# A nanobody against an ECF sigma-70 factor

The surface this nanobody covers is mostly helical: a patch of tyrosines and aliphatic side chains, with charged and polar residues among them and on an adjoining loop. It belongs to an RNA polymerase sigma-70 factor of the ECF subfamily from unclassified Oscillospiraceae, and the sequence may be just one domain of that protein.

Target: MEYVNQYADDVLRLCVYYLGGIEDAKEAFLQVFSEAARKGNPKRTTLFSIVRNVCVADVFPDDNEEELFKYYFGLNDREISEILGKRVLVGA

Starting nanobody: QVQLQESGGGLVMTGGSLRLSCAVSGRTDGILIFAWFRQAPGKEREFVSGMNTIFRITYSADSVKDRFTISRDKTKNTVYLQMNSLKPEDTAVYYCAASRNPDFGGRLRLEEVDYWGQGTQVTVSS

Modelled complex:
């Protein structure tokens, strides 16, 4: 699948961010792509939403998440809103 | 726009310890790596240790691995270099550096540095 090759590194790195290490991230990485397979050809923001759902229970204790999306992944406010749902629709 | 100010350098005996501080001010949003470099007389400035601010991954040059530790206190806007088991070959001017480079690890190449401090001298004597 083309999207797996295209986004595998991004997905793994986001899993590392949420879970705090490579070893913990490997299982989540496989689960993310297992769930993504049901969505046909998911775009990057859809994959990141899946990562978030797999890795984050209710509350994420780290406040760097929006900085990660904006500066590391280069996402705009609309893309960030798509990943986070309605909480970031106003671009905060 | 980012200002870096080193402190804590000085003269120390072989086997001693020293902690360098780097006060960070200005517009730090988007800084992804903080690092320490050093430059001994007659040598190129070289990477010592660095950290990714988001993934909290650190990386140290082989020559200082297990002796030097980079850390950050975000509430104080300060980056530290803890230097243990110092040797005469560690004598150099130490520079704080910052980069907006979207790299995953804590490694930073000289040409990727966006902001430099003025440096602080560390001298290790026998």
């Amino acid at each position: 699948m083309e999207y797996v090759n295209q986004y595998a590194d991004d997905v793994l790195r986001l899993c590392v961010y949420y879970l705090g290490g490579i070893e913990d991230a490997k299982e989540a990485f496989l689960q993310v792509f297992s769930e993504a397979a049901r969505k046909g050809n998911p775009k990057r923001t859809t994959l990141f939403s899946i990562v978030r759902n797999v890795c984050v229970a209710d509350v994420f204790p780290d406040d760097n998440e929006e900085e990660l999306f904006k500066y590391y992944f280069g996402l705009n406010d609309r893309e960030i809103s798509e990943i986070l749902g309605k909480r970031v629709l106003v671009g905060a | 726009q980012v200002q870096l100010q080193e402190s804590g350098g000085g003269l120390v005996m072989t086997g001693g310890s020293l902690r360098l501080s780097c006060a960070v001010s200005g517009r730090t949003d988007g800084i992804l790596i903080f690092a320490w470099f050093r430059q001994a007389p007659g040598k190129e400035r070289e990477f010592v240790s660095g950290m990714n601010t988001i993934f909290r991954i650190t990386y140290s040059a082989d020559s200082v691995k297990d002796r030097f530790t980079i850390s950050r206190d975000k509430t104080k806007n300060t980056v530290y270099l803890q230097m243990n088991s110092l040797k005469p070959e560690d004598t150099a001017v130490y520079y704080c550096a910052a980069s907006r480079n979207p790299d995953f690890g804590g490694r930073l190449r000289l040409e990727e540095v966006d902001y430099w401090g003025q440096g602080t001298q560390v001298t290790v004597s026998s």

Residues are numbered sequentially along each chain, without an antibody scheme. Every structure here is a model, and every verdict on binding is computed from a modeled interface rather than measured.

In the starting complex, the binder's CDR2 lays Ile54 against target Tyr17, Glu67 and Leu68, and Phe55 against Arg13, Tyr17, Leu68 and Tyr72. From CDR3, Phe104 meets target Arg13 and Val16, while CDR1 reaches Glu67, Tyr71 and Tyr72. Binder Arg56 forms a salt bridge with target Asp62, and framework Lys74 hydrogen-bonds to Asn64.

Each mutant is made from, and compared with, the best design so far, called the reference. All substitutions are in the binder.

## CDR2 and CDR3 around target Leu68 and Tyr72

Checked in silico, p.Ile54Phe looks like an upgrade. Isoleucine touches target Tyr17, Glu67 and Leu68, whereas phenylalanine keeps the latter two and trades Tyr17 for Asn64. A flat ring probably covers the leucine and the carbon portions of its polar neighbors better than a branched chain does. This mutant becomes the reference.

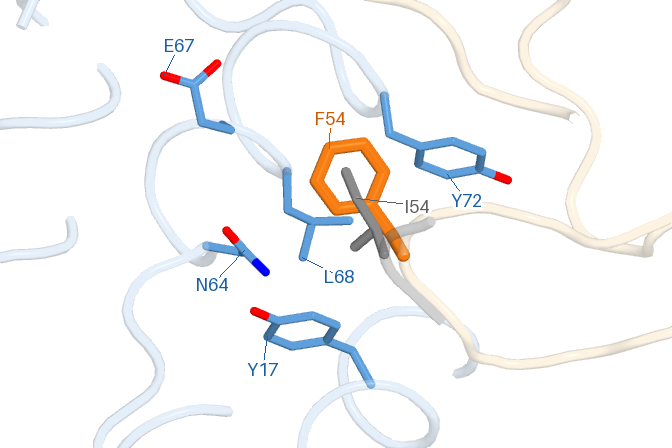
Close-up of p.Ile54Phe among target Tyr17, Asn64, Glu67, Leu68 and Tyr72, with the old side chain gray, the new one orange and the target's residues blue. Dashes in these pictures mark polar contacts in a single prediction; the description keeps to bonds found in a majority of the models.

For p.Pro102Val, the predicted outcome is essentially no change in engagement of the target. Proline and valine at this CDR3 position both rest against target Tyr72, suggesting that either compact, nonpolar side chain serves. The reference keeps proline.

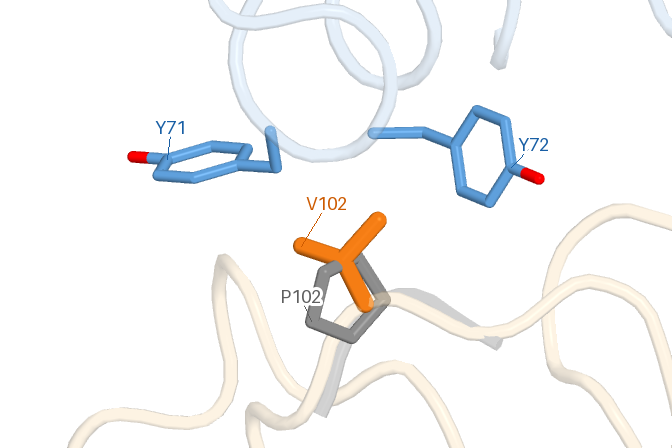
Substitution p.Pro102Val beside target Tyr71 and Tyr72.

According to the prediction, p.Phe54Gln/p.Phe104Met makes the binder far worse at holding the target. The two rings cover target Asn64, Glu67 and Leu68 on one side and Arg13 and Val16 on the other; with flexible chains in their place, the binder cannot be positioned reliably. Neither substitution can be blamed individually, and both are dropped.

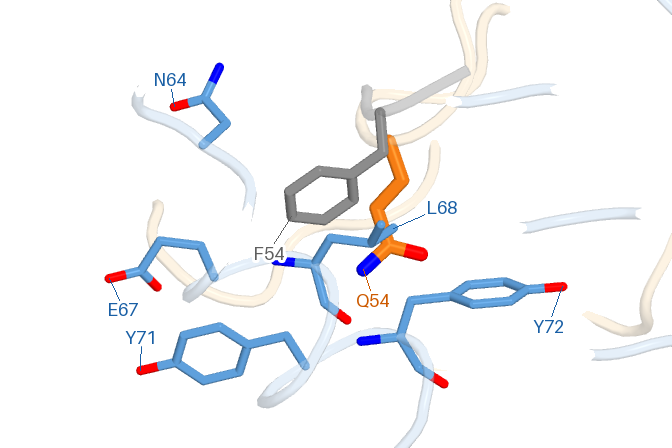
Substitution p.Phe54Gln, laid onto the earlier design's pose, near target Asn64, Glu67 and Leu68.

Applied to the reference, p.Pro102Tyr strongly disfavors modeled binding. Proline's contact with target Tyr72 gives way to an uncertain complex. Since valine is tolerated, the likelier problem is tyrosine's bulk rather than the loss of proline's rigidity.

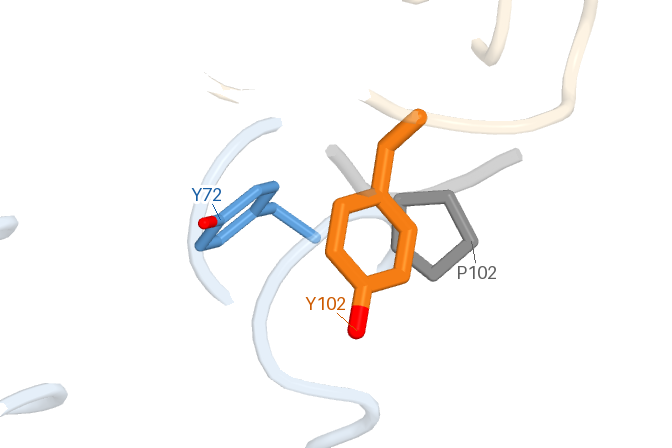
Substitution p.Pro102Tyr next to target Tyr72.

Incorporating p.Phe55Tyr is expected to reduce affinity sharply. Phe55 sits among target Arg13, Tyr17, Leu68 and Tyr72, and adding just a hydroxyl leaves no dependable binding arrangement. The site may offer neither room nor a hydrogen-bond partner for that group.

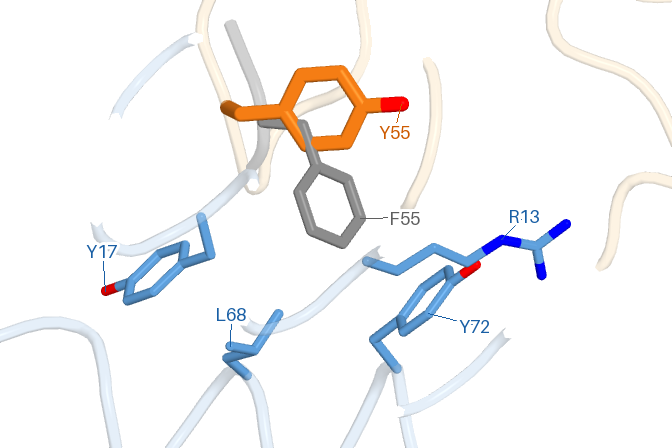
Substitution p.Phe55Tyr, laid onto the earlier design's pose, among target Arg13, Tyr17, Leu68 and Tyr72.

With p.Phe54Trp, the binder is predicted to bind much more loosely. Phenylalanine lies along target Asn64, Glu67 and Leu68, but the tryptophan mutant finds no convincing placement. Being aromatic is apparently not enough, and the double ring may be too large.

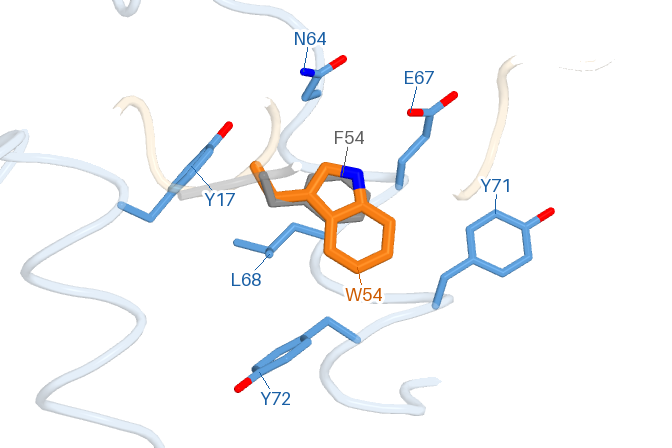
Substitution p.Phe54Trp near target Asn64, Glu67, Leu68 and Tyr72.

In silico, p.Phe55Met looks like a major downgrade. The ring's contacts with target Arg13, Tyr17, Leu68 and Tyr72 have no trustworthy counterpart in the mutant. Methionine is hydrophobic, but its flexible chain probably cannot present the same broad face. The reference still carries only p.Ile54Phe.

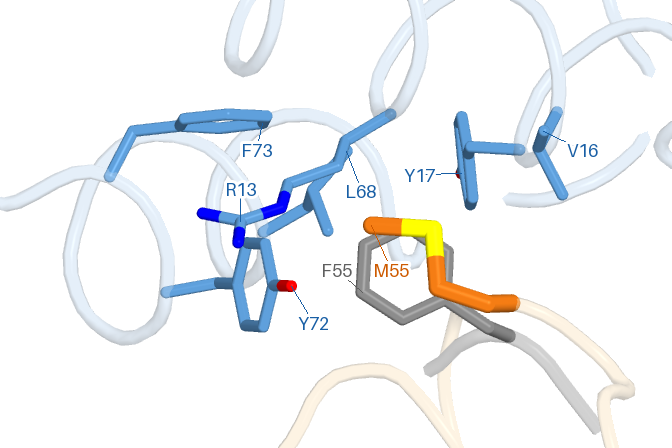
Substitution p.Phe55Met among target Arg13, Val16, Tyr17, Leu68 and Tyr72.

## CDR1 at target Glu67 and Tyr71

The computed outcome of p.Asp29Pro/p.Gly30Pro is an improvement in engagement. In the reference, Asp29 leans on target Tyr71 and Gly30 only grazes it. Pro29 keeps that contact, Pro30 settles against both Glu67 and Tyr71, and binder Phe54 now also reaches Tyr72.

Prolines stiffen a loop and stack well on aromatic rings, and removing aspartate takes a negative charge out of the neighborhood of target Glu67. Any of these effects could contribute, and the credit belongs to the pair. Both prolines enter the reference.

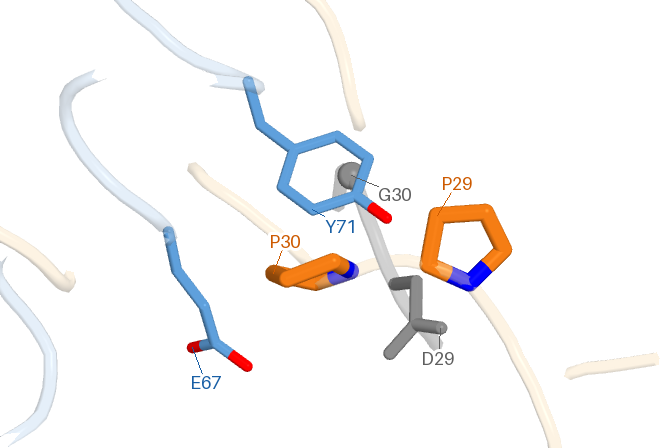
Substitutions p.Asp29Pro/p.Gly30Pro beside target Glu67 and Tyr71.

## The face formed by target Arg13, Val16 and Tyr72

The prediction has p.Phe55Arg making the binder much worse at holding the target. In the new reference, Phe55 touches target Val16 as well as Arg13, Tyr17, Leu68 and Tyr72. With arginine the binding geometry is unresolved, plausibly because a positive charge suits neither these nonpolar surfaces nor the nearby Arg13.

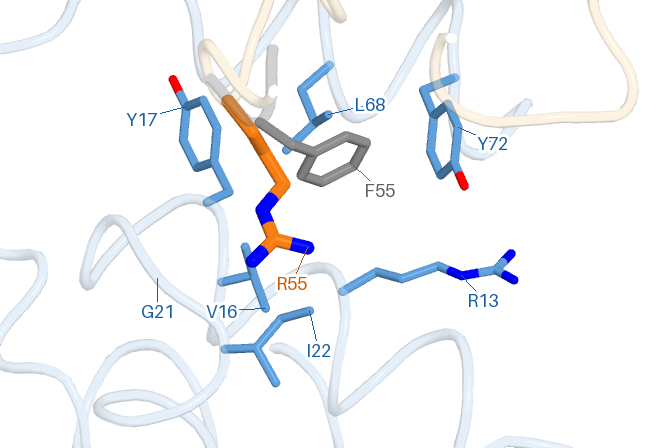
Substitution p.Phe55Arg, laid onto the earlier design's pose, near target Arg13, Val16, Tyr17, Leu68 and Tyr72.

Applied to the reference, p.Phe104Pro heavily disfavors predicted binding. Phe104 spans target Arg13 and Val16, while the proline mutant has no well-defined complex. Proline probably lacks the reach to cover both and may also distort CDR3.

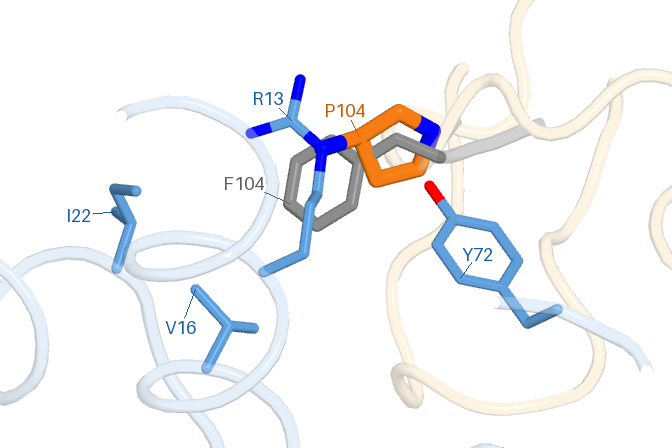
Substitution p.Phe104Pro near target Arg13, Val16, Ile22 and Tyr72.

Incorporating p.Pro102Phe is computed to lower affinity greatly. Proline fits against target Tyr72, but with phenylalanine the binder's position becomes doubtful. This echoes tyrosine at the same position and points to ring size rather than the hydroxyl.

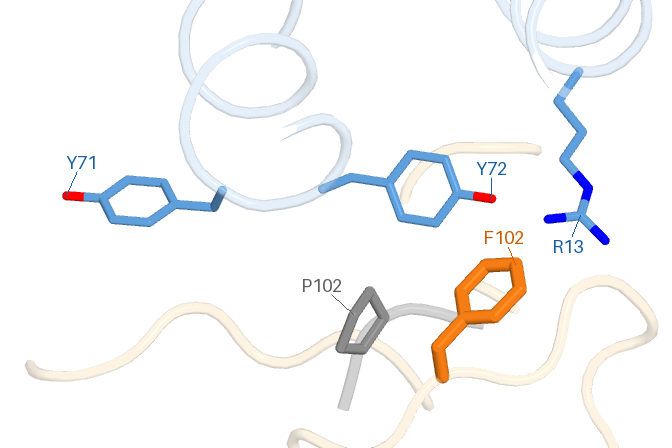
Substitution p.Pro102Phe near target Arg13, Tyr71 and Tyr72.

As for p.Phe55Ser, the modeled binder holds on far more loosely. Serine is small and polar, so it would presumably leave empty the space that the ring fills between target Arg13, Val16, Tyr17, Leu68 and Tyr72. No credible arrangement emerges.

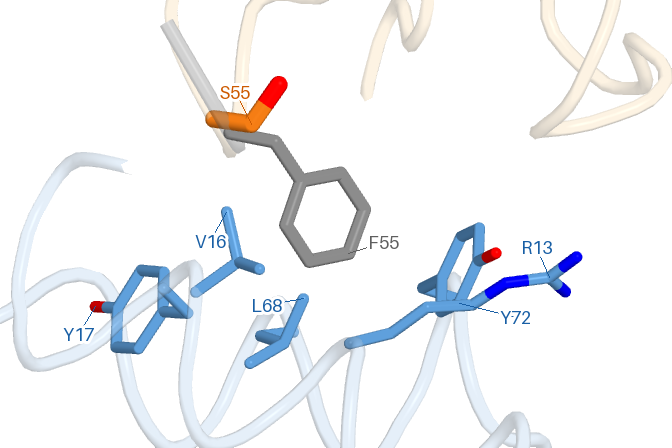
Substitution p.Phe55Ser, laid onto the earlier design's pose, among target Arg13, Val16, Tyr17, Leu68 and Tyr72.

Tested in silico, p.Phe55Tyr/p.Asp103Ser looks like a severe downgrade. The reference has Phe55 in its largely nonpolar site and Asp103 just brushing target Tyr72; the mutant cannot be placed with confidence. Tyr55 alone does similar damage in an earlier reference, so it is the likely cause, and the effect of Ser103 remains unknown.

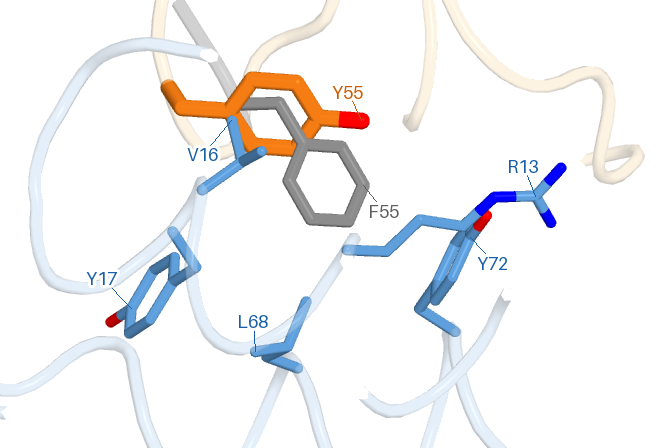
Substitution p.Phe55Tyr, laid onto the earlier design's pose, near target Arg13, Val16, Tyr17, Leu68 and Tyr72.

For p.Asp103Gln, the predicted outcome is improved engagement. Aspartate and glutamine both only skim target Tyr72, so the contacts do not explain the gain. Removing a negative charge near an acid-rich target might help, but that is conjecture. Gln103 joins the reference.

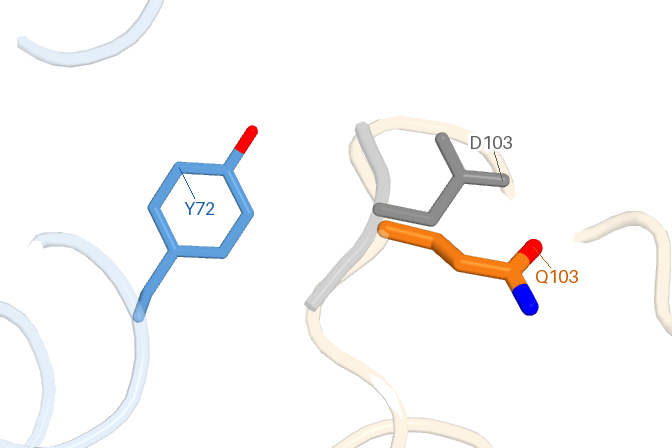
Substitution p.Asp103Gln beside target Tyr72.

## CDR2 and CDR3 across the two helical stretches

According to the prediction, p.Phe54Ile, which restores the starting residue, makes the binder far worse at holding the target. Phe54 by now touches target Tyr17, Asn64, Glu67, Leu68 and Tyr72, and isoleucine gives up Asn64 and Tyr72.

The effect also spreads. Binder Pro29 loses target Tyr71 and binder Phe55 loses Val16, although binder Leu32 gains Tyr71. The ring at position 54 thus appears to help seat its neighbors, and it stays.

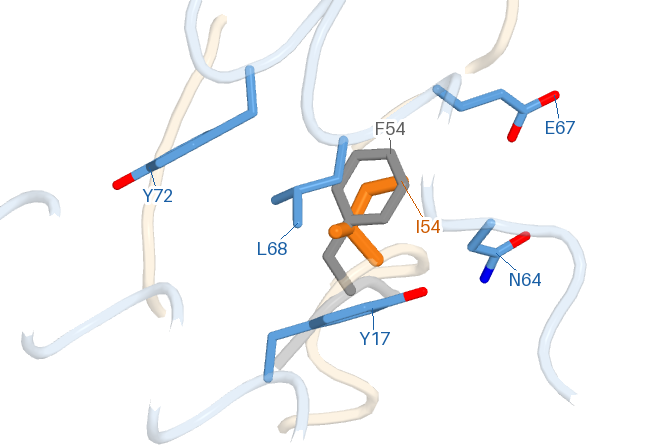
Substitution p.Phe54Ile among target Tyr17, Asn64, Glu67, Leu68 and Tyr72.

Applied to the reference, p.Asn101Lys is roughly neutral for computed binding. Neither side chain at this CDR3 position makes a lasting contact with the target, so the added charge has no evident partner. Binder Leu32 picks up target Tyr71 without clear benefit, and Asn101 is retained.

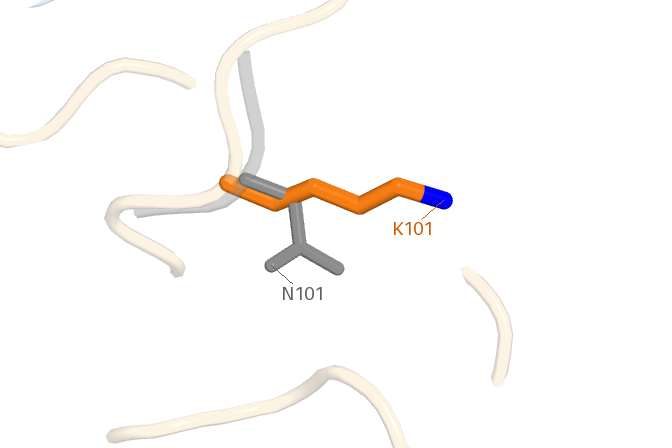
Substitution p.Asn101Lys, with no target residue close enough to be drawn.

Incorporating p.Phe54Val is predicted to cut affinity steeply. The ring's spread from target Tyr17 to Asn64 and Tyr72 is replaced by an unsettled complex. Valine is shorter even than isoleucine and probably cannot bridge these residues.

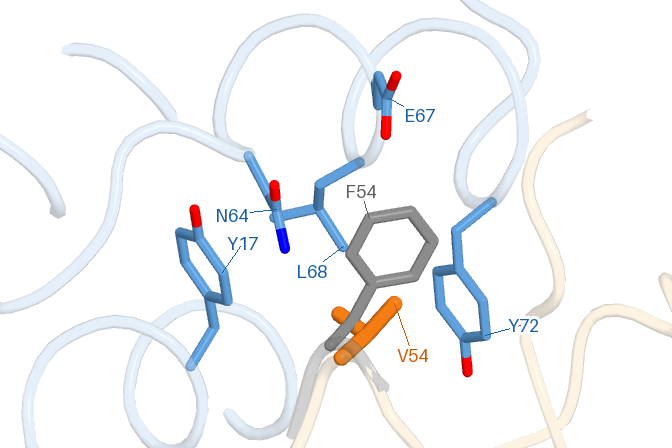
Substitution p.Phe54Val near target Tyr17, Asn64, Glu67, Leu68 and Tyr72.

With p.Phe104Leu, the binder is expected to bind much more loosely. Leucine still meets target Arg13 but loses Val16. Phenylalanine's extra reach seems to matter, and an aromatic face may also be the better partner for arginine's flat, charged end.

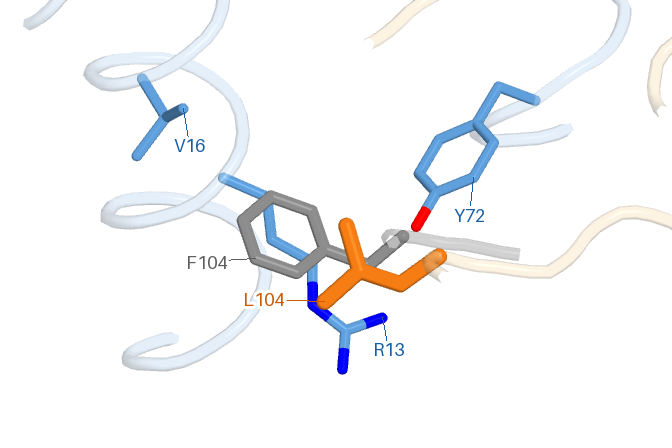
Substitution p.Phe104Leu near target Arg13, Val16 and Tyr72.

Checked in silico, p.Phe55Ile looks like a large downgrade. Phenylalanine's contacts with target Arg13, Val16, Tyr17, Leu68 and Tyr72 give way to an indeterminate complex. Together with the methionine result, this suggests that the site needs a particular shape as well as hydrophobicity.

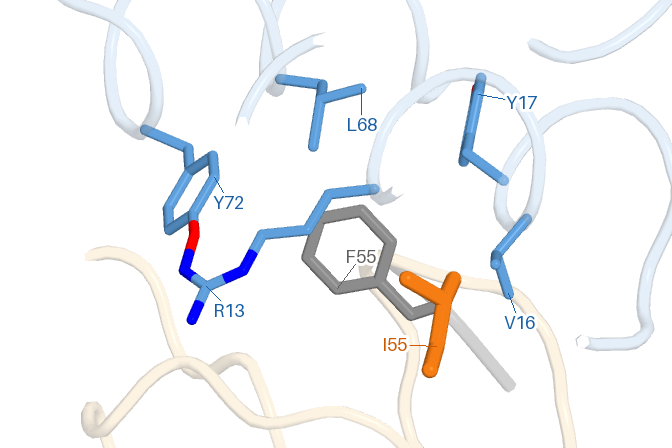
Substitution p.Phe55Ile among target Arg13, Val16, Tyr17, Leu68 and Tyr72.

## The whole interface

The best design carries p.Asp29Pro/p.Gly30Pro/p.Ile54Phe/p.Asp103Gln. It is predicted to bind far better than the starting nanobody, although confidence in its modeled interface is only moderate.

Final nanobody: QVQLQESGGGLVMTGGSLRLSCAVSGRTPPILIFAWFRQAPGKEREFVSGMNTFFRITYSADSVKDRFTISRDKTKNTVYLQMNSLKPEDTAVYYCAASRNPQFGGRLRLEEVDYWGQGTQVTVSS

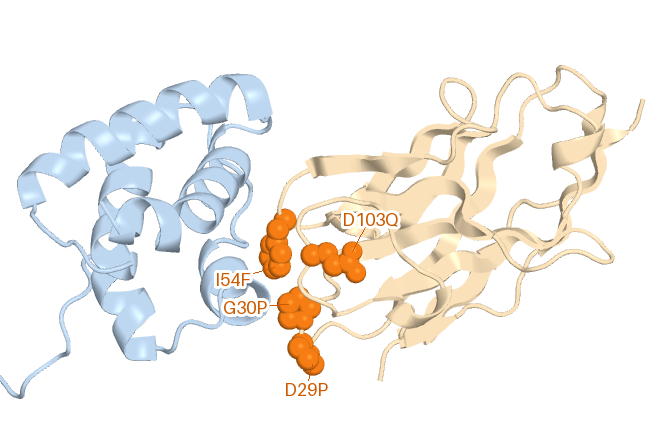
The whole final complex, with the target pale blue, the binder pale orange and the side chains that differ from the start as orange spheres.

The predictions favor three binder phenylalanines at the heart of this interface. Phe54 covers target Tyr17, Asn64, Glu67, Leu68 and Tyr72; Phe55 sits among Arg13, Val16, Tyr17, Leu68 and Tyr72; and Phe104 spans Arg13 and Val16.

Around them, the models favor the Pro29 and Pro30 pair against target Tyr71, a compact proline or valine at binder position 102 against Tyr72, and glutamine over aspartate at 103. Position 101 accepts asparagine or lysine. At the rim, binder Arg27 and Lys74 form salt bridges with target Glu67 and Asp63, respectively, and Lys74 also hydrogen-bonds to Asn64, though no mutant tests these contacts.

The predictions argue against aromatic bulk at binder position 102 and against every replacement tried for the three phenylalanines, including ones as conservative as tryptophan at 54, tyrosine at 55 and leucine at 104.